The target is a bacterial hypoxanthine phosphoribosyltransferase.

Target sequence: MSVTASNSTATRKVGDDPRLDGRAVRRILFDERTIAARVAELGAEITRAYPEGDLLVLGLLKGSFIFLSDLVRQVQRPLQVDFLVASSYGDGTVSGGDVNLVYDPETMLEGKDILLVEDIVDTGRTLNRLMGLLAARNPRSLEVCALLDKKLKNELRYPVKFTGFDCPNEFVVGYGLDHAENFRHVPYIVSLK

Starting binder sequence: MEEIERLKRALKELMKIIKIKIKMLSKARNNGDKEKYRMFAREYNAIWDVYDEVEEELERVKQ

Folding the sequences together gives this model.
């Protein structure tokens, strides 16, 4: 492949993408092809990690929805899919103390191998609380798959068993990741200015 | 250095309490006791709030 062809593909895309609504782009972190290849690898890893048992893959909405959809179709064994939606603000600040799940999965978790699918993990504070609530439902096992890991030091963070990519310390959108509910549909992962 | 070890010890003790609350949540759920489950969930969240504050202080001291 010529060097000239490589440069021409870089100019067509990010600056002109109407999905970015005129926002200035710092850089593309992971393009469509890179993401698809990694998701296929993760699917194979998960297939090998769960050779038997009842596997339930739980998507933490909204950010994981694209990753979850692509990932489960790469897992070559029987599984169930369900979701949960956590309350980002009512989780501990409301005096009534209601539990943090806006949507509670209908699928029974007891005795199943549970794989929680997250879009991005940073300090893991939300993850830690959520995993405790899931553990209280007596699954056979409980693990995390994260598309992005910011690798922020927190030795008490719930361990992430499957990681898509290490994420640099930048603000990123796309492939389900948002800024104020925007850009989730961008098919690549990009850092904005 | 003594402050770092004190904060780490506090986090460990808070985690013990968190684990107790997870067991209480599981029991209340298995018994269908929605009122106790809601009460324990509030306590669980409150303990995590304290845990997070101590963890933030630990990170600040380590800098």
């Amino acid at each position: 492949m010529s060097v000239t062809a490589s440069n021409s593909t870089a100019t067509r895309k990010v600056g002109d993408d109407p999905r970015l609504d005129g926002r200035a782009v710092r850089r593309i972190l992971f393009d469509e092809r890179t993401i698809a290849a990694r998701v296929a690898e993760l699917g194979a890893e998960i297939t090998r990690a769960y050779p038997e048992g009842d596997l339930l893959v739980l998507g933490l909405l909204k950010g994981s929805f694209i990753f979850l959809s692509d990932l489960v179709r790469q897992v070559q064994r029987p599984l169930q899919v369900d979701f949960l939606v956590a309350s980002s603000y009512g989780d501990g600040t409301v005096s009534g103390g209601d539990v943090n799940l806006v949507y509670d999965p209908e699928t029974m978790l007891e005795g199943k191998d549970i794989l929680l699918v997250e879009d991005i993990v940073d300090t893991g504070r939300t993850l830690n609380r959520l995993m405790g609530l899931l553990a209280a439902r007596n699954p056979r096992s409980l693990e995390v798959c994260a598309l992005l890991d910011k690798k922020l030091k927190n030795e008490l963070r719930y361990p992430v068993k499957f990681t898509g990519f290490d994420c640099p310390n930048e603000f990123v959108v796309g492939y389900g990741l948002d800024h104020a509910e925007n850009f989730r549909h961008v098919p690549y992962i990009v850092s904005l200015k | 250095m003594e402050e770092i070890e004190r904060l780490k010890r506090a986090l460990k003790e808070l985690m013990k309490i968190i684990k107790i609350k997870i067991k209480m949540l599981s029991k209340a759920r298995n018994n269908g006791d929605k009122e106790k489950y809601r009460m324990f969930a509030r306590e669980y969240n409150a303990i995590w709030d304290v845990y997070d504050e101590v963890e933030e202080e630990l990170e600040r001291v380590k800098q």

All structures and binding effects described here are computed, and only experiment could confirm them.

## Round 1: Glu56Asp

Glu56Asp raises predicted binding. In the binder's second helix, Glu56 lies against the target's Arg125 and forms a salt bridge with it. Aspartate, one methylene shorter, gives up the packing but keeps the bridge. A less flexible side chain may pay less to hold that pairing, although the contacts alone do not explain the gain. This variant becomes the current lead.

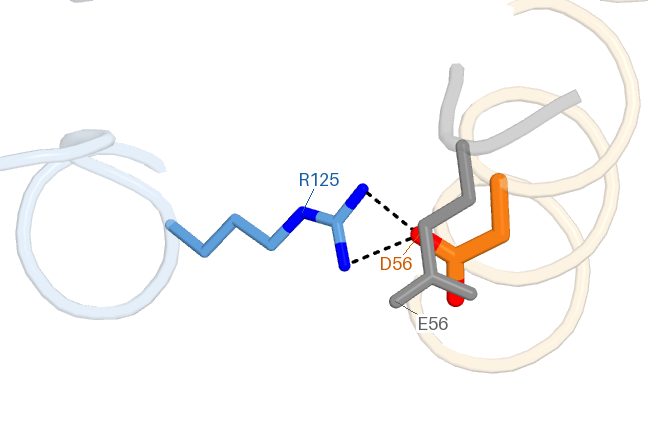
Glu56Asp beside the target's Arg125, with the old side chain gray, the new one orange and target residues blue. Each close-up shows one of several predicted models, with close polar atoms joined by dashes; a bond that most other predictions lack is treated as absent in the text.

## Round 2: Asn45His

When Asn45His goes into the binder, predicted affinity holds about level. Asn45, in the second helix, hydrogen-bonds to the target's Asn100, whereas histidine bonds through its backbone to the target's Arg129. One polar contact appears to compensate for the other, and the lead keeps asparagine.

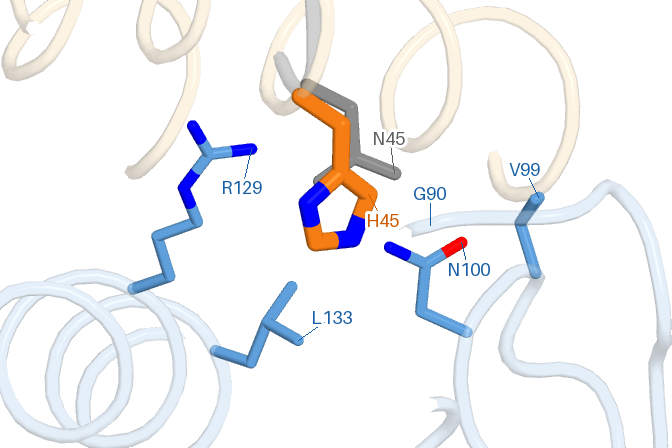
Asn45His with target residues Val99, Asn100 and Arg129.

## Round 3: Asp52Phe

For the binder carrying Asp52Phe, modelled association is less favorable than for the current lead. Asp52, in the second helix, forms salt bridges with the target's Arg125 and Arg129. Phenylalanine still rests against Arg125 but offers no negative charge to either arginine, which probably accounts for the decline. Aspartate stays.

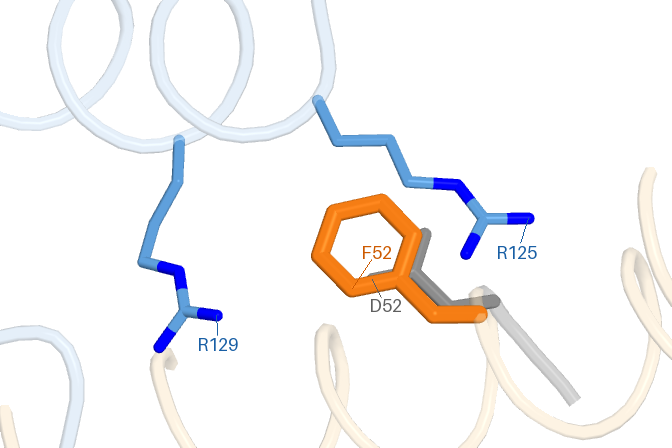
Asp52Phe with the target's Arg125 and Arg129.

## Round 4: Arg42Lys

With Arg42Lys applied, binding is expected to be roughly maintained. Arg42, in the second helix, only grazes the target's Gly92, and lysine finds no lasting partner. The charge is conserved and there seems to be little contact to lose in this pose. The lead is unchanged.

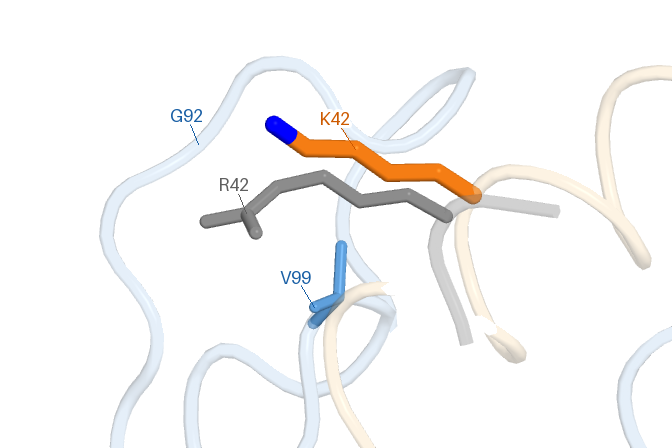
Arg42Lys near the target's Gly92 and Val99.

## Round 5: Ile22Asn

Introducing Ile22Asn brings a steep decline in predicted binding. Ile22 projects from the first helix onto Gly132 and Ala136, small residues that leave a shallow nonpolar patch on a target helix. The asparagine variant cannot be placed reliably on the target, so its contacts are unknown. An amide would plausibly shed water here without finding good hydrogen-bond partners in return. Isoleucine is retained.

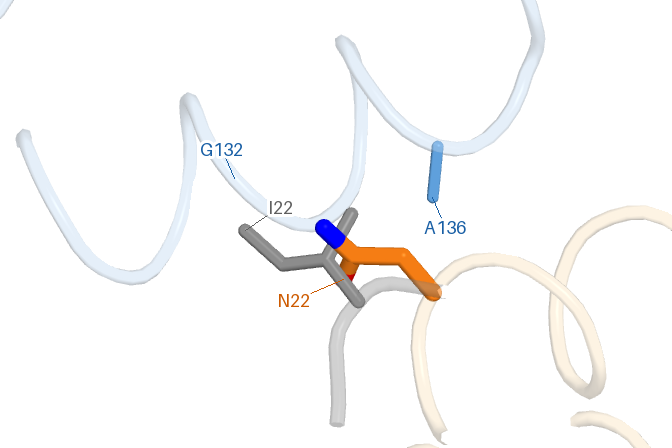
Ile22Asn with the target's Gly132 and Ala136.

## Round 6: Glu55Ser

The Glu55Ser variant is predicted to associate about as readily as the current lead. Glu55, in the second helix, pairs with the target's Arg125, while serine hydrogen-bonds to the target's Glu155. The lost salt bridge may matter little because the binder's Asp52 and Asp56 already engage the same arginine. The replacement is not carried forward.

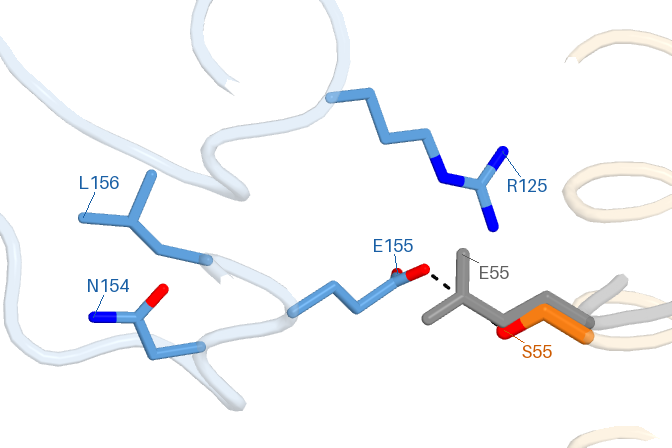
Glu55Ser with target residues Arg125, Asn154, Glu155 and Leu156.

## Round 7: Glu55Tyr

With Glu55Tyr, computed binding stays put. The bridge to the target's Arg125 again disappears, and the ring settles against the target's Asn154 and Glu155. Acidic, small polar and aromatic side chains all fare alike, suggesting a permissive position at the rim of the interface. The lead keeps glutamate.

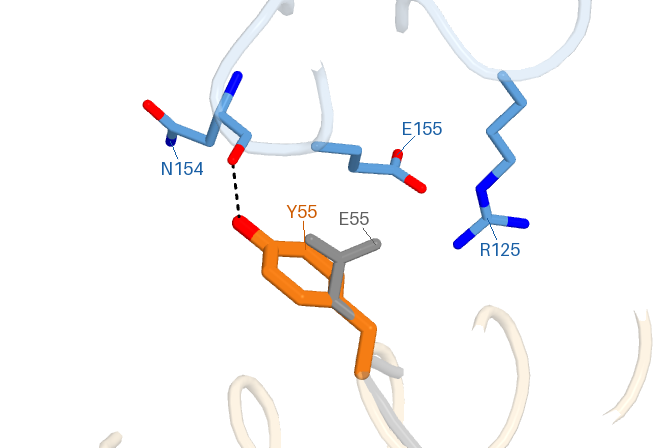
Glu55Tyr with the target's Arg125, Asn154 and Glu155, the old binder overlaid on the new pose.

## Round 8: Leu11Met

Putting Leu11Met into the binder leaves predicted affinity much as it was. Leu11, in the first helix, just brushes the target's Leu156, and the more flexible methionine does the same. Both are nonpolar, and the interface gains nothing evident from the exchange. Leucine remains.

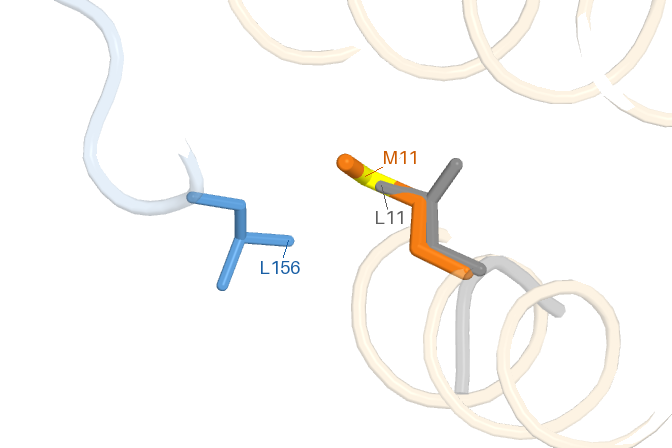
Leu11Met beside the target's Leu156.

## Round 9: Ile22Leu

For the Ile22Leu binder, predicted association is on par with the current lead. Leucine covers the target's Gly132 and Ala136, as isoleucine does, and also reaches Leu133. The pose shifts, so that the binder's Asn45 meets the target's Asp98 and bonds to the Val99 backbone. Against this, the binder's Asp49 nears the like-charged Asp98, Ser26 loses its packing with the target's Ala136 and its bond to Asn138, and the binder's Tyr37 loses its bond to Asp98.

Taken with the asparagine result, this suggests that nonpolar character matters more at position 22 than exact branching. The lead keeps isoleucine.

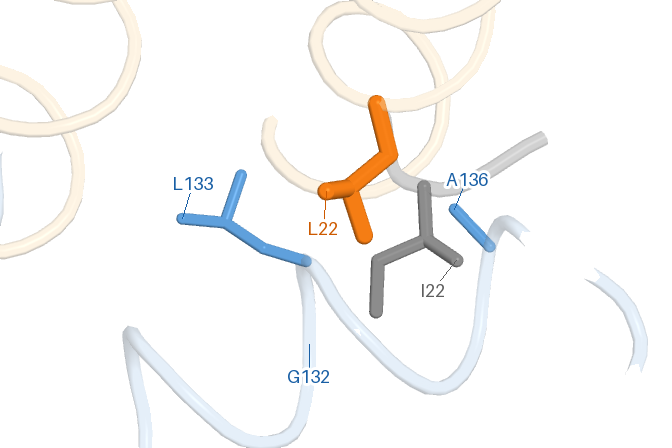
Ile22Leu with target residues Gly132, Leu133 and Ala136.

## Round 10: Arg29Ser

With Arg29Ser in place, modelled binding is about the same. Arg29, in the first helix, leans against the target's Arg137, bringing like charges together. Serine scarcely reaches it, so relief from repulsion may offset lost packing. The binder also shifts: its Asn45 gains contact with the target's Asp98, while its Tyr37 leaves Asp98 and its Ala41 leaves the target's Val99. The replacement is not adopted.

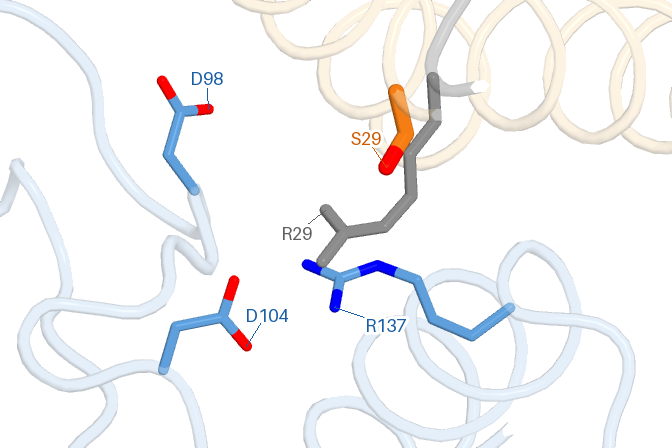
Arg29Ser with the target's Asp98, Asp104 and Arg137.

## Round 11: Arg29Ala

Introducing Arg29Ala yields no clear shift in predicted binding. Alanine loses steady contact with the target, including Arg137. The pose moves much as it does with serine, and in addition the binder's Asn45 bonds to the target's Val99 backbone and Asp49 approaches the target's negative Asp98. Arg29 seems to contribute little on balance, but it stays in the lead.

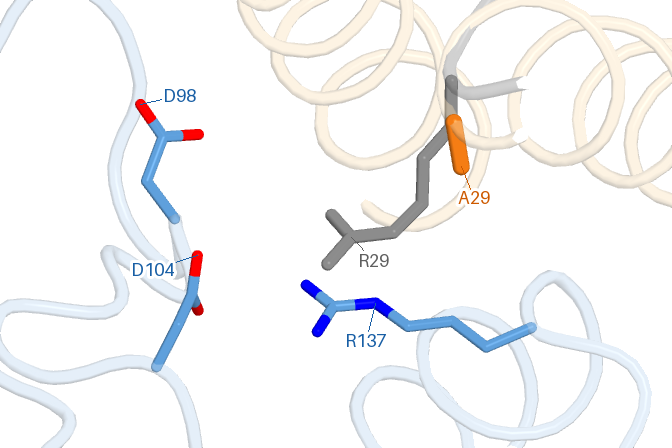
Arg29Ala with the target's Asp98, Asp104 and Arg137.

## Round 12: Tyr37Leu

The Tyr37Leu variant is predicted to associate less readily than the current lead. Tyr37, in the second helix, lies against Asp98 in a target loop and hydrogen-bonds to it. Leucine has no hydroxyl and touches the target's Gly97 instead. The Asp98 bond is also lost in rounds 9 to 11 without a net penalty, so its loss may be only part of the explanation. Tyrosine is kept.

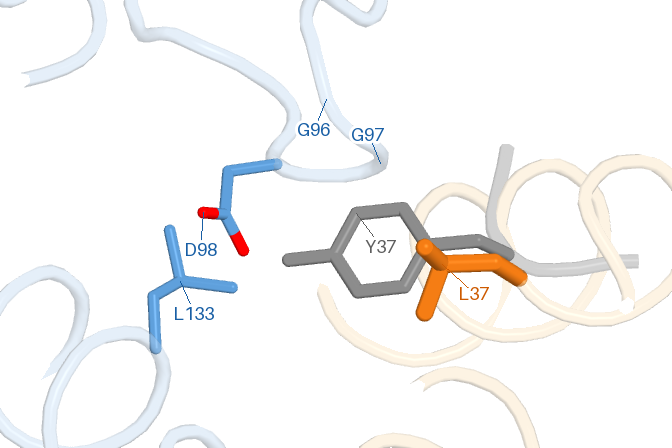
Tyr37Leu with target residues Gly96, Gly97, Asp98 and Leu133.

## Round 13: Tyr44Phe

With Tyr44Phe, predicted binding goes down. Either ring, projecting from the second helix, fits against the target's Arg129, Gly132 and Leu133, but only tyrosine hydrogen-bonds to the Arg129 backbone. Since the hydroxyl is the sole chemical difference, that bond is the likely source of tyrosine's advantage. The lead retains it.

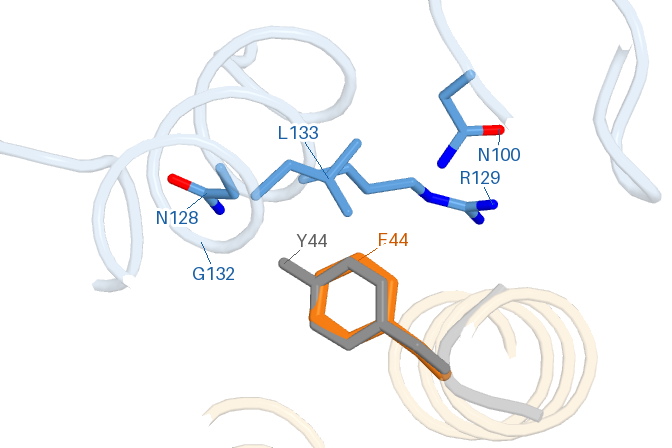
Tyr44Phe with the target's Asn128, Arg129, Gly132 and Leu133.

## Round 14: Asp49Glu

When Asp49Glu enters the binder, computed affinity falls. Asp49, in the second helix, forms a salt bridge with the target's Arg129, whereas glutamate makes only glancing contact with it. The charge is the same, but the extra methylene probably carries the carboxylate out of position. Aspartate stays.

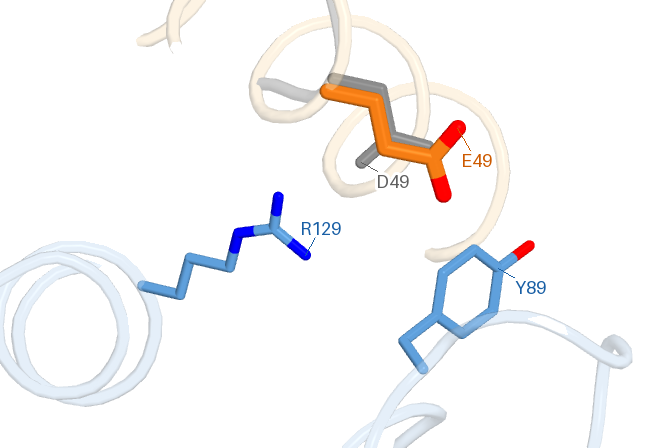
Asp49Glu with the target's Tyr89 and Arg129.

## Round 15: Leu11Ile

For the binder with Leu11Ile, expected association roughly matches that of the current lead. Isoleucine sits more firmly against the target's Leu156 than leucine does, yet the closer fit brings no clear benefit. As with methionine, this contact appears peripheral, and the lead is unchanged.

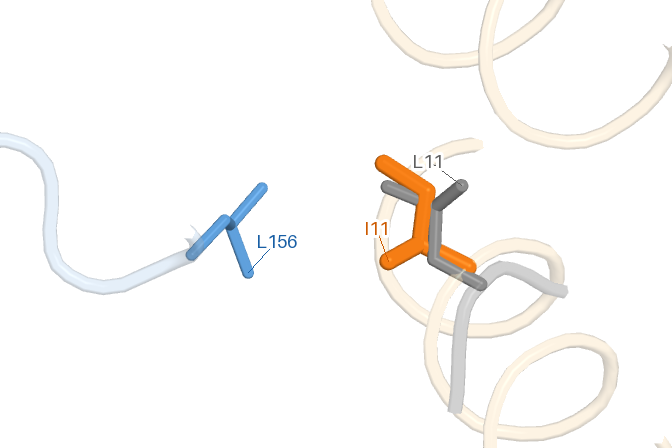
Leu11Ile beside the target's Leu156.

## Round 16: Asn45Leu

With Asn45Leu applied, predicted binding is enhanced. The hydrogen bond to the target's Asn100 gives way to packing against Val99 and Arg129, whose long hydrocarbon stem can support a nonpolar neighbor. The pose shifts too. The binder's Tyr44 gains hydrogen bonds to the target backbone at Asn128 and Gly132, and its Trp48 reaches the target's Arg157. Meanwhile the binder's Tyr37 and Ala41 release the target's Asp98 and Val99, respectively.

Nonpolar packing and the new seating together probably provide what histidine does not. This variant becomes the current lead.

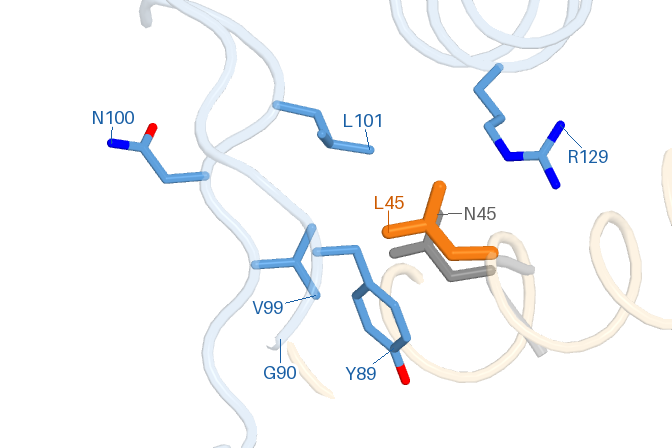
Asn45Leu with target residues Val99, Asn100, Leu101 and Arg129.

## Round 17: Asp52Phe

Introducing Asp52Phe into the lead that now carries Leu45 causes a large drop in predicted binding. Asp52 still bridges the target's Arg125 and Arg129 in this lead, and with phenylalanine no dependable arrangement of the complex emerges. The penalty exceeds that of round 3, perhaps because the shifted pose relies more on this acid. Aspartate is retained.

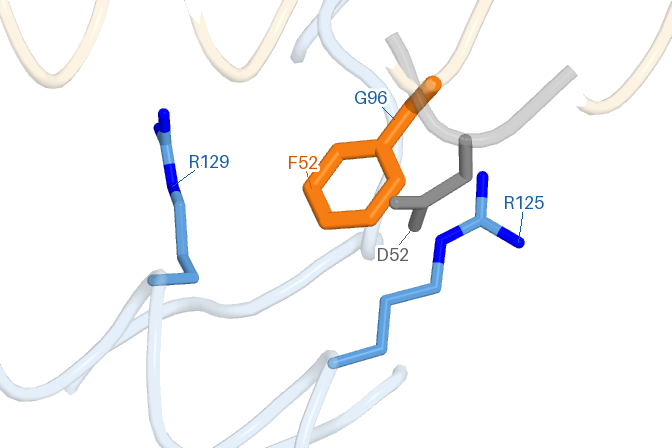
Asp52Phe with the target's Gly96, Arg125 and Arg129.

## The resulting design

The best design combines Asn45Leu + Glu56Asp. It is predicted to bind far better than the starting binder, and its interface is modelled with confidence.

Final binder sequence: MEEIERLKRALKELMKIIKIKIKMLSKARNNGDKEKYRMFAREYLAIWDVYDEVEDELERVKQ

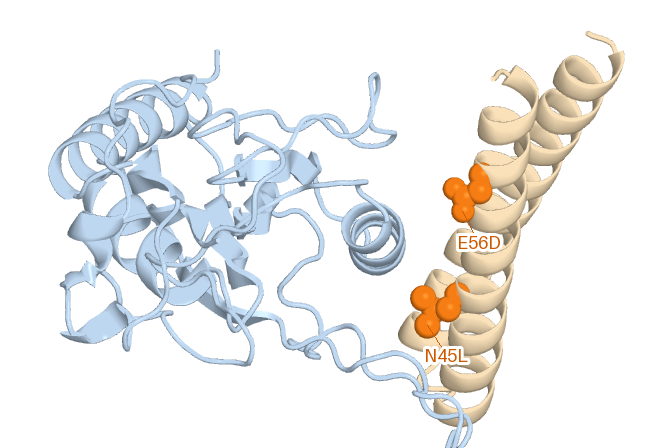
The final complex, with the target pale blue, the binder pale orange and side chains that differ from the start as orange spheres.

## What the target asks of a binder

The predictions favor a binder that complements the target helix running from Arg125 to Arg137. At the Arg125 end they favor short acids: Asp52 between Arg125 and Arg129, and Asp49 paired with Arg129. Aspartate is also preferred to glutamate at binder position 56, although it shows no target contact in the final model.

Further along, the favored side chains are leucine at 45 against the target's Val99 and Arg129, tyrosine at 44 with its hydroxyl bonded to the target backbone, and isoleucine or leucine at 22 over the target's Gly132 and Ala136. The binder's Trp48 and Ser26 also sit in the interface, but neither is tested by replacement.

Binder positions 11, 29, 42 and 55 tolerate the replacements tried. Those tests precede the last shift in pose, however, and in the final model Arg29, Arg42 and Glu55 engage the target's Asp104, Gly97 and Lys153, respectively.

The predictions argue most strongly against a polar amide at 22 or exchanging the acid at 52 for a nonpolar ring. They also disfavor lengthening Asp49, removing the Tyr44 hydroxyl and, at least in the earlier pose, replacing Tyr37 with leucine.